# Reading an antibody interface with acyl carrier protein

The target is acyl carrier protein, a small, acidic protein that carries growing chains during fatty acid synthesis. The binder is an antibody Fv, with heavy (HC) and light (LC) chains each numbered sequentially.

Target sequence: MFNKVVEIIIEQLGVEDKEITMETSLMKDLEADSLDAVEIIMALEDEFGIEIPDTEAENFKSIGDIVKYIEANK

Starting design: VH: QVQLQQSGTELMRPGASVKISCKAFGYTSTRYTINWMKQRPGQGLDWIGYIGLGNGDTTNNRKFKGKATLTVDRSSSTAYMELSSLTSEDSAVYYCARGFGKISKFLYWGQGTLVTVSA VL: DIVLTQSPTYLAVSLGQRATISCRASESVYYLDNYLLHWYQQKPGQPPKLLIYRASRLQSGIPARFSGSGSRTDFTLTINPVETDDVATYYCQQSLQTPYTFGSGTKLEIK

Structure prediction before any mutation:
């Protein structure tokens, strides 16, 4: 799960050669902006076949938050 | 994965109406729109409008007001565009594409539907 | 309506050289520290294919020889080096406001 989520995020942000962990912050560590965040959510919904409401997406601070949500709702 | 499949080629006479479809396969959130584009032979693209997959709300280019009507059947994830009072100016390839508000970059496109209007 | 003006209309470039395509918007396409200007490649009989989004972001699966730059109203698509597979028509598109609009297109050929 973690590796697939990271692949999507790397692809959407165009970041390579960065060490990404469950604690990695999209905004601070990967410098994602609010539009980046929206597009990452759309890509995750497409990949995993789930809906991620805006209210849940607003609470995602780290890669770990995303992975936990997807595992719980898959 | 998301795929958009459009209905087939339409050979029409002036004055008739035609309804073409765009079916979405894969997971589709209620936040997405289906956008329609017109492309005449050898020419660029005109955005016709979009329709919300969740609510059926439309936004239309005023250039196509009275010409194109957008509808959706949410149960089958299928968007429709009806072109009325056809003329030779309506002869074109029509595309659907999935969008999302101000970030409506169009990543997923249907294959296109050729509409030919001739006497 | 935001008018997108592309130049040149026709571009012939030698294999291995740089191609530069311009898109000028009639008003700024700025939104939340982004420019909502996107680039597409279209080959005959096919739908447009997204290359670059939000002015400078390379779409997944697109070769790194495609790049985008620009700000406010002036945007550039660069292909370097040009390969035979790049023979196509290129369009810019804005999504800041409806009606969404496309540039008139630039046809790229190998000379």
């Amino acid at each position: 799960m973690f590796n697939k989520v990271v692949e999507i995020i790397i692809e959407q942000l165009g970041v390579e050669d960065k060490e990404i962990t469950m604690e990695t912050s999209l905004m601070k560590d990967l410098e994602a902006d609010s539009l980046d965040a929206v597009e990452i959510i759309m890509a995750l919904e497409d990949e995993f076949g789930i809906e991620i409401p805006d209210t849940e997406a607003e609470n995602f601070k780290s890669i770990g938050d995303i992975v936990k949500y997807i595992e719980a709702n898959k | 994965q998301v795929q958009l499949q459009q209905s087939g080629t339409e050979l029409m006479r002036p004055g008739a109406s035609v309804k073409i479809s765009c079916k979405a396969f894969g997971y589709t959130s209620t936040r997405y729109t289906i956008n329609w584009m017109k492309q005449r032979p050898g020419q660029g693209l005109d955005w016709i409008g979009y329709i919300g997959l969740g609510n059926g709300d439309t936004t239309n280019n005023r250039k196509f007001k009275g010409k194109a009507t957008l509808t959706v059947d949410r149960s089958s994830s299928t968007a429709y565009m009806e072109l009325s009072s056809l003329t030779s100016e309506d002869s074109a390839v029509y595309y659907c594409a999935r969008g999302f508000g101000k970030i409506s970059k169009f990543l997923y496109w249907g294959q296109g539907t050729l509409v030919t209007v001739s006497a | 309506d935001i008018v997108l003006t592309q130049s040149p209309t026709y571009l012939a470039v030698s294999l291995g050289q740089r191609a530069t395509i311009s898109c000028r918007a009639s008003e700024s396409v700025y939104y939340l520290d982004n420019y909502l200007l996107h680039w597409y490649q279209q080959k005959p009989g096919q739908p447009p294919k997204l290359l670059i989004y939000r002015a400078s972001r390379l779409q997944s699966g697109i070769p790194a020889r495609f790049s985008g730059s620009g700000s406010r109203t002036d945007f550039t698509l660069t292909i370097n080096p040009v390969e035979t597979d790049d023979v196509a028509t290129y369009y810019c598109q804005q999504s800041l406001q409806t009606p969404y609009t496309f540039g008139s297109g630039t046809k790229l050929e190998i000379k």

All structures and binding changes here are computed predictions, not experimental observations.

The starting Fv lies across a largely helical surface where target L35, V38 and M42 sit among carboxylates. HC F100 and I103 rest on target V38 and M42, while LC Y31 and N34 meet target L35. On one side, HC R31 and R98 pair with target E45, D54 and D46. On the other, LC R54 and R57 engage target D33 and D36. Each mutant is made from, and compared with, the best design so far, called the reference.

## 1. LC S60→Y

LC S60, in CDR-L2, lies against target E11 and hydrogen-bonds to it. Predicted binding improves under S60→Y, and this mutant becomes the reference. Tyrosine keeps both kinds of contact, so the gain may come from a broader surface against the glutamate with a hydroxyl still available.

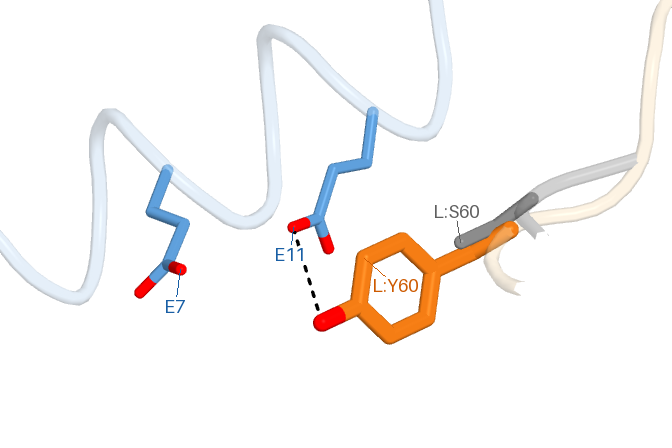
LC S60→Y beside target E7 and E11, with the old side chain gray, the new one orange and target residues blue. Only one of the repeated predictions is pictured each time, with dashes for its possible hydrogen bonds; only those that persist from model to model count as bonds in the text.

## 2. HC Y32→R/K105→Y

HC Y32, in CDR-H1, rests on target M42 and hydrogen-bonds to target E45. HC K105, in CDR-H3, lies along target E39 and forms a salt bridge with it. The double mutant is a stronger predicted binder than the reference, and both replacements are carried forward.

HC R32 stays on target M42, hydrogen-bonds to its backbone and pairs with target E45 and D46. HC Y105 holds target E39 through packing and a hydrogen bond, while HC F100 loses touch with target V38. Arginine plausibly suits the neighboring acids, but neither replacement can be credited alone.

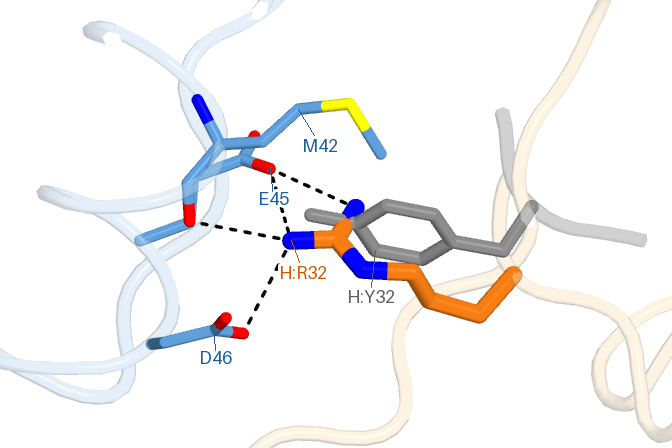
HC Y32→R with target M42, E45 and D46.

## 3. HC I103→F

In the current reference, HC I103 of CDR-H3 sits against target L35. The calculation predicts that I103→F weakens binding, so isoleucine stays. Phenylalanine finds no stable contact, and LC Y31 also comes off target L35. New hydrogen bonds from HC Y27 and T30 to target E51 apparently do not compensate. The ring is probably too bulky for this spot.

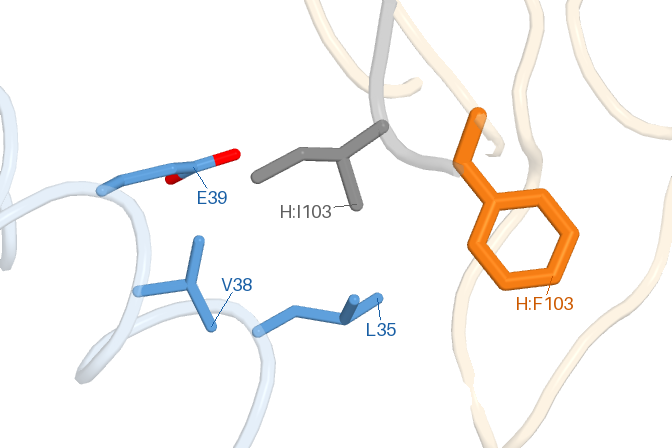
HC I103→F with target L35, V38 and E39.

## 4. HC Y27→S

HC Y27, in CDR-H1, covers target E45 and the loop residues G49, I50 and E51. The serine mutant is expected to bind less strongly than the reference and is dropped. Serine hydrogen-bonds to the target E45 backbone and touches target D46, and HC T30 gains a hydrogen bond to target E51. These polar contacts seem a poor exchange for the ring's coverage of the loop.

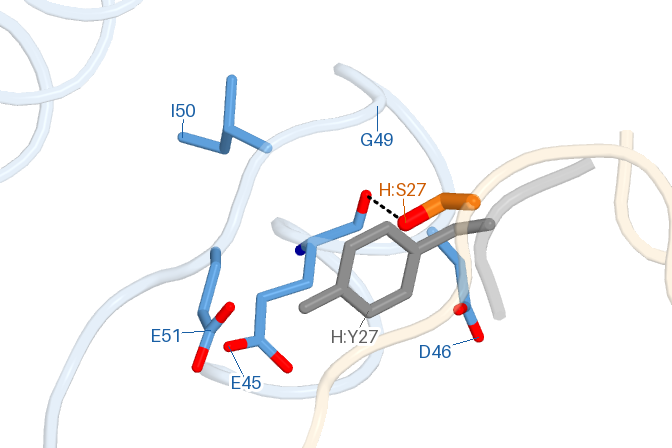
HC Y27→S with target E45, D46 and G49 to E51.

## 5. HC G52→D

HC G52, in CDR-H2, has no consistent contact with the target. Under G52→D, computed binding improves, giving a new reference. The aspartate makes no lasting contact either, and HC Y27 loses its packing against target E51. The contacts do not explain this gain.

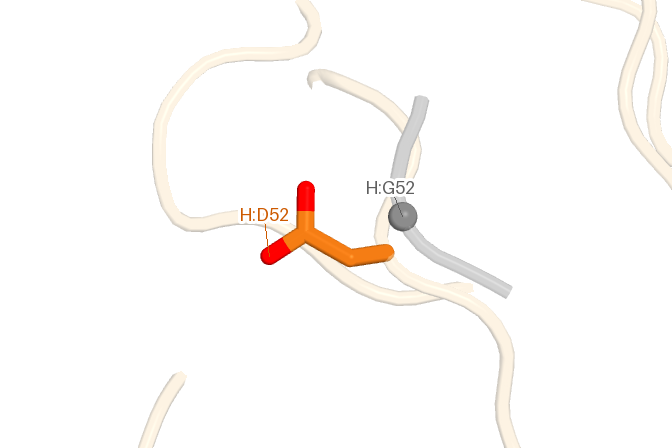
HC G52→D, with no target residue close enough to be drawn.

## 6. HC Y108→F

HC Y108, at the end of CDR-H3, only grazes target D46. The Y108→F mutant is about the same as the reference in predicted binding, and tyrosine is retained. Phenylalanine brushes the same aspartate, suggesting that the hydroxyl contributes little.

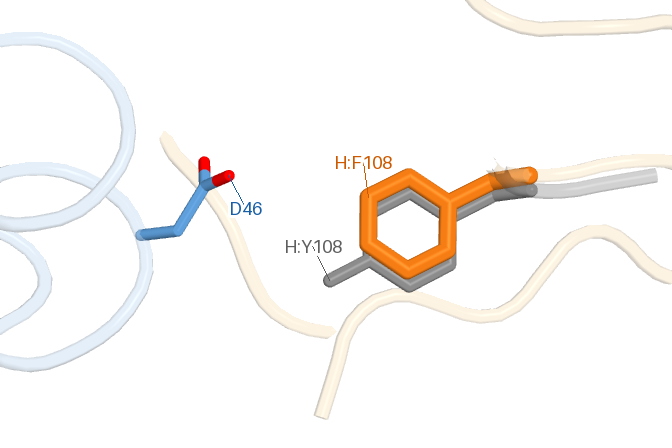
HC Y108→F near target D46.

## 7. HC R98→H

HC R98, at the base of CDR-H3, forms a salt bridge with target D46. R98→H is predicted to weaken binding greatly and is not kept. Histidine, shorter and mostly uncharged, fails to engage the target. HC R32 also loses its bonds to target E45 and the M42 backbone, so R98 may help position that neighboring arginine.

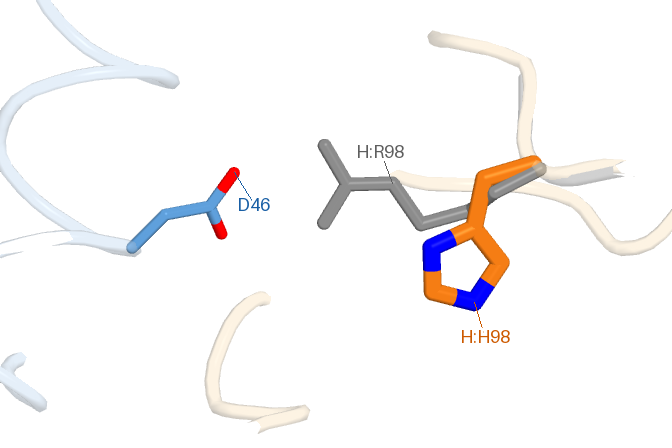
HC R98→H near target D46.

## 8. LC N34→K

LC N34, in CDR-L1, hydrogen-bonds to target D33 and leans on target L35. In the model, the lysine mutant binds far less strongly than the reference, and asparagine stays. The complex has no reliable predicted arrangement, so new contacts cannot be read from it. A positive charge looks attractive beside an aspartate, but lysine may simply be too long here.

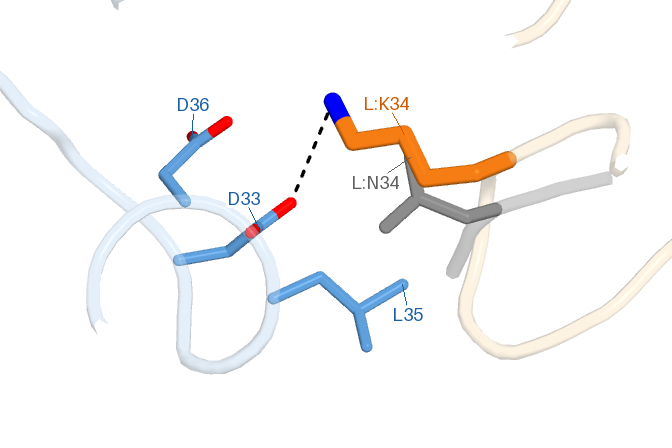
LC N34→K with target D33, L35 and D36.

## 9. LC N34→D

This replacement keeps the shape of LC N34, which meets target D33 and L35, but adds a negative charge. Predicted binding is impaired, and the reference stands. The new carboxylate sits close to target D33 and probably repels it, despite added packing of LC L32 on target L35 and LC R54 on target E39. Taken with the lysine result, this suggests that the site prefers a compact, neutral hydrogen-bond donor.

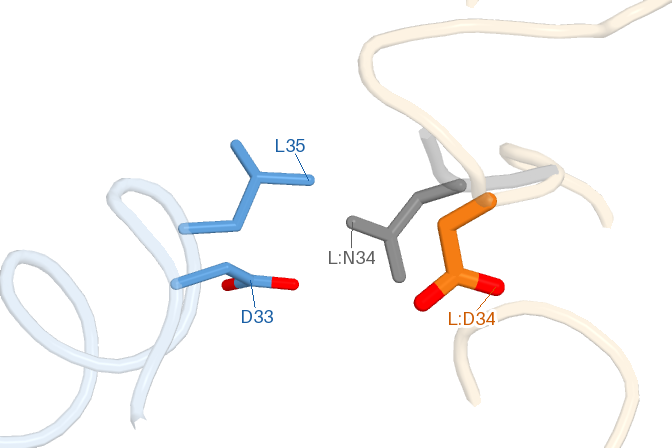
LC N34→D with target D33 and L35.

## 10. HC R31→S

HC R31, in CDR-H1, bridges target E45 and D54 and hydrogen-bonds to the target I52 backbone. The serine mutant is a much weaker predicted binder than the reference and is set aside. Serine holds none of these partners, although LC R54 gains packing against target E39. Spanning the acids and the backbone likely takes arginine's reach and its broad, charged guanidinium group.

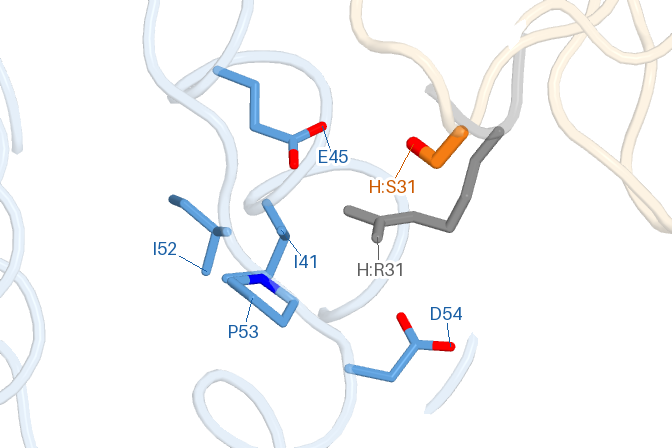
HC R31→S with target E45, I52 and D54 among the residues drawn.

## 11. LC Y31→L

LC Y31, in CDR-L1, rests against target L35. The calculation predicts that Y31→L sharply weakens binding, so tyrosine remains. Leucine makes only glancing contact with target L35. Hydrophobicity alone seems insufficient, and the ring's length and flat face probably supply the fit.

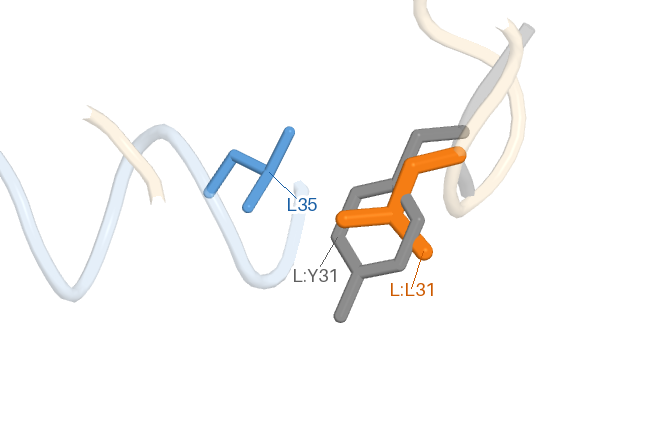
LC Y31→L beside target L35.

## 12. HC R98→T

Here a small, branched, polar residue replaces HC R98, the partner of target D46. The mutant is expected to bind much less strongly than the reference and is discarded. Threonine has no stable target contact, and HC R32 again lets go of target E45 and the M42 backbone, even as HC S29 picks up a hydrogen bond to E45. The same losses with histidine and threonine suggest that HC R98 and R32 work together.

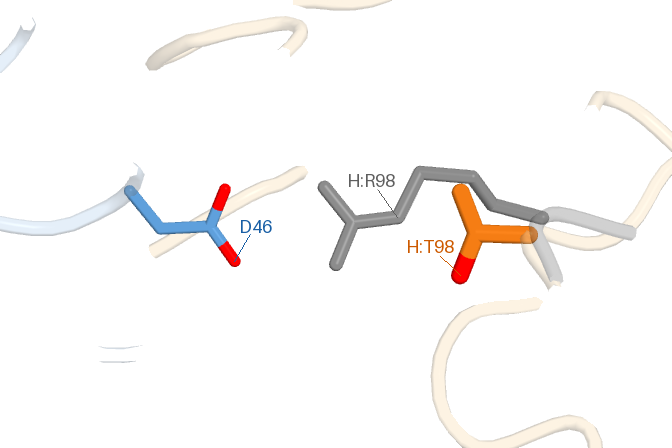
HC R98→T near target D46.

## 13. HC Y27→D

In the present reference, HC Y27 just brushes target G49. Under Y27→D, modelled binding is severely impaired, and the reference is unchanged. Aspartate lands close to target D46, like charge against like. Serine and aspartate both remove the ring, but the added repulsion may explain why aspartate carries the heavier penalty.

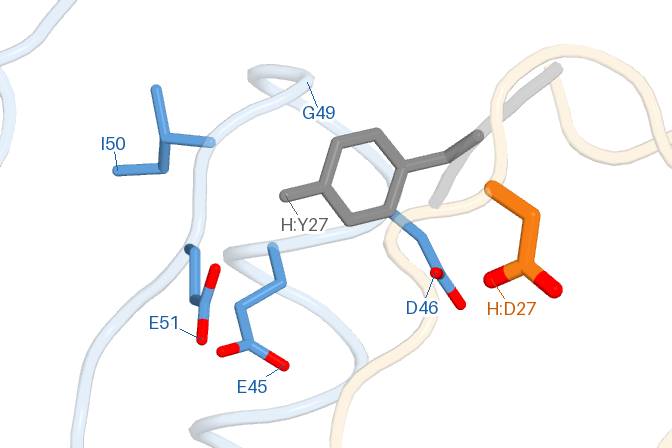
HC Y27→D with target E45, D46 and G49 to E51.

## 14. LC R54→F

LC R54, in CDR-L2, forms salt bridges with target D33, D36 and E39 while lying against target L35. The phenylalanine mutant is a far weaker predicted binder than the reference and goes no further. The model cannot place the complex with confidence. A ring could in principle cover the leucine, but would presumably leave the surrounding carboxylates without their positive partner.

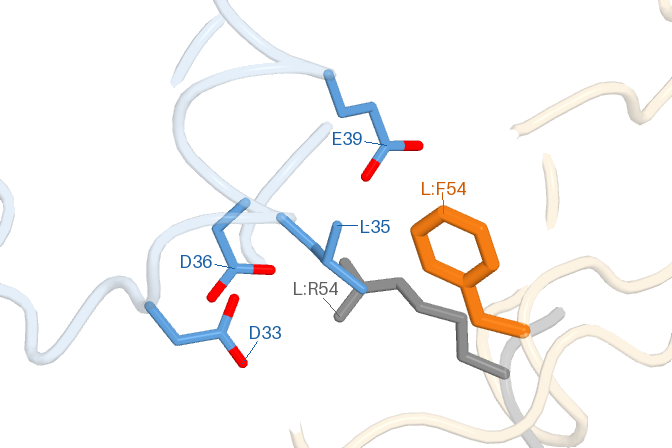
LC R54→F with target D33, L35, D36 and E39.

## 15. LC R57→Y

LC R57, also in CDR-L2, pairs with target D36 in the reference. R57→Y is predicted to weaken binding, so arginine is kept. Tyrosine only skims target D33 and D36, and the lost salt bridge is the likely cost. The penalty is smaller than at LC R54, consistent with a more peripheral role.

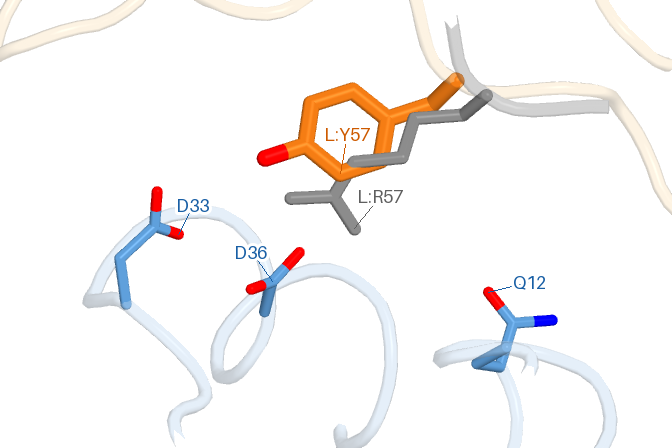
LC R57→Y with target Q12, D33 and D36.

## 16. LC Y53→R

LC Y53, a framework residue just before CDR-L2, hydrogen-bonds to the target Q12 backbone and lies against target E39. The arginine mutant is computed to bind far more strongly than the reference and takes its place. Arginine preserves both contacts and adds a salt bridge to target E39. It likely succeeds by supplying a complementary charge while still doing the tyrosine's job.

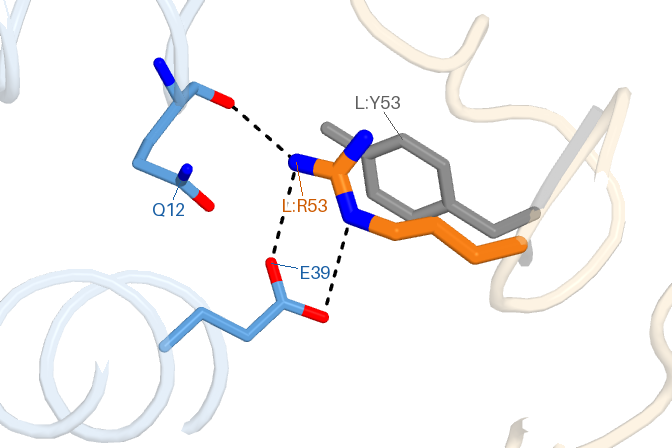
LC Y53→R with target Q12 and E39.

## The final design

The best design overall carries HC Y32→R/G52→D/K105→Y and LC Y53→R/S60→Y. Its interface is modelled with confidence, and its predicted binding is much stronger than that of the starting Fv.

Final design: VH: QVQLQQSGTELMRPGASVKISCKAFGYTSTRRTINWMKQRPGQGLDWIGYIDLGNGDTTNNRKFKGKATLTVDRSSSTAYMELSSLTSEDSAVYYCARGFGKISYFLYWGQGTLVTVSA VL: DIVLTQSPTYLAVSLGQRATISCRASESVYYLDNYLLHWYQQKPGQPPKLLIRRASRLQYGIPARFSGSGSRTDFTLTINPVETDDVATYYCQQSLQTPYTFGSGTKLEIK

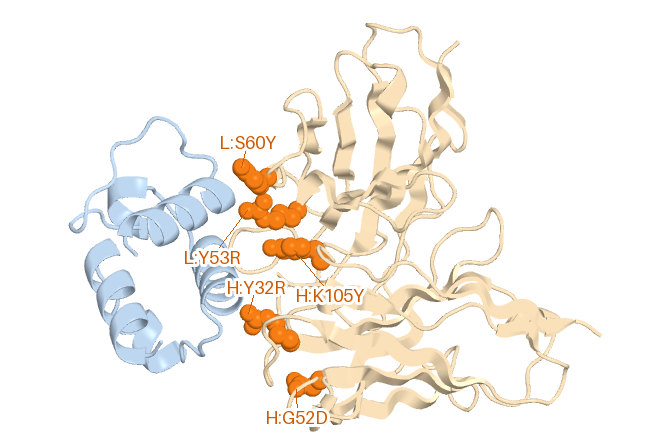
The final complex, with the target pale blue, the binder pale orange and the side chains that differ from the start shown as orange spheres.

## What this target wants

The predictions favor arginines on both sides of a small hydrophobic patch. HC R31 and R98, accompanied by R32, serve target E45, D46 and D54. LC R53, R54 and R57 serve target D33, D36 and E39.

On the patch itself, fit appears to matter as much as hydrophobicity. Target L35 is best met by the ring of LC Y31, the compact HC I103 and the neutral LC N34, while HC F100 covers target V38 and M42. At the edges, the predictions favor tyrosine at HC 27, against the target loop around G49, and at LC 60, against target E11.

They argue against removing the paired arginines, swapping the residues around target L35 for different shapes, or putting aspartate next to target D33 or D46. Charge has to be judged locally, since lysine at LC 34 fares badly beside an acid, whereas aspartate at HC 52, away from the target, is favored.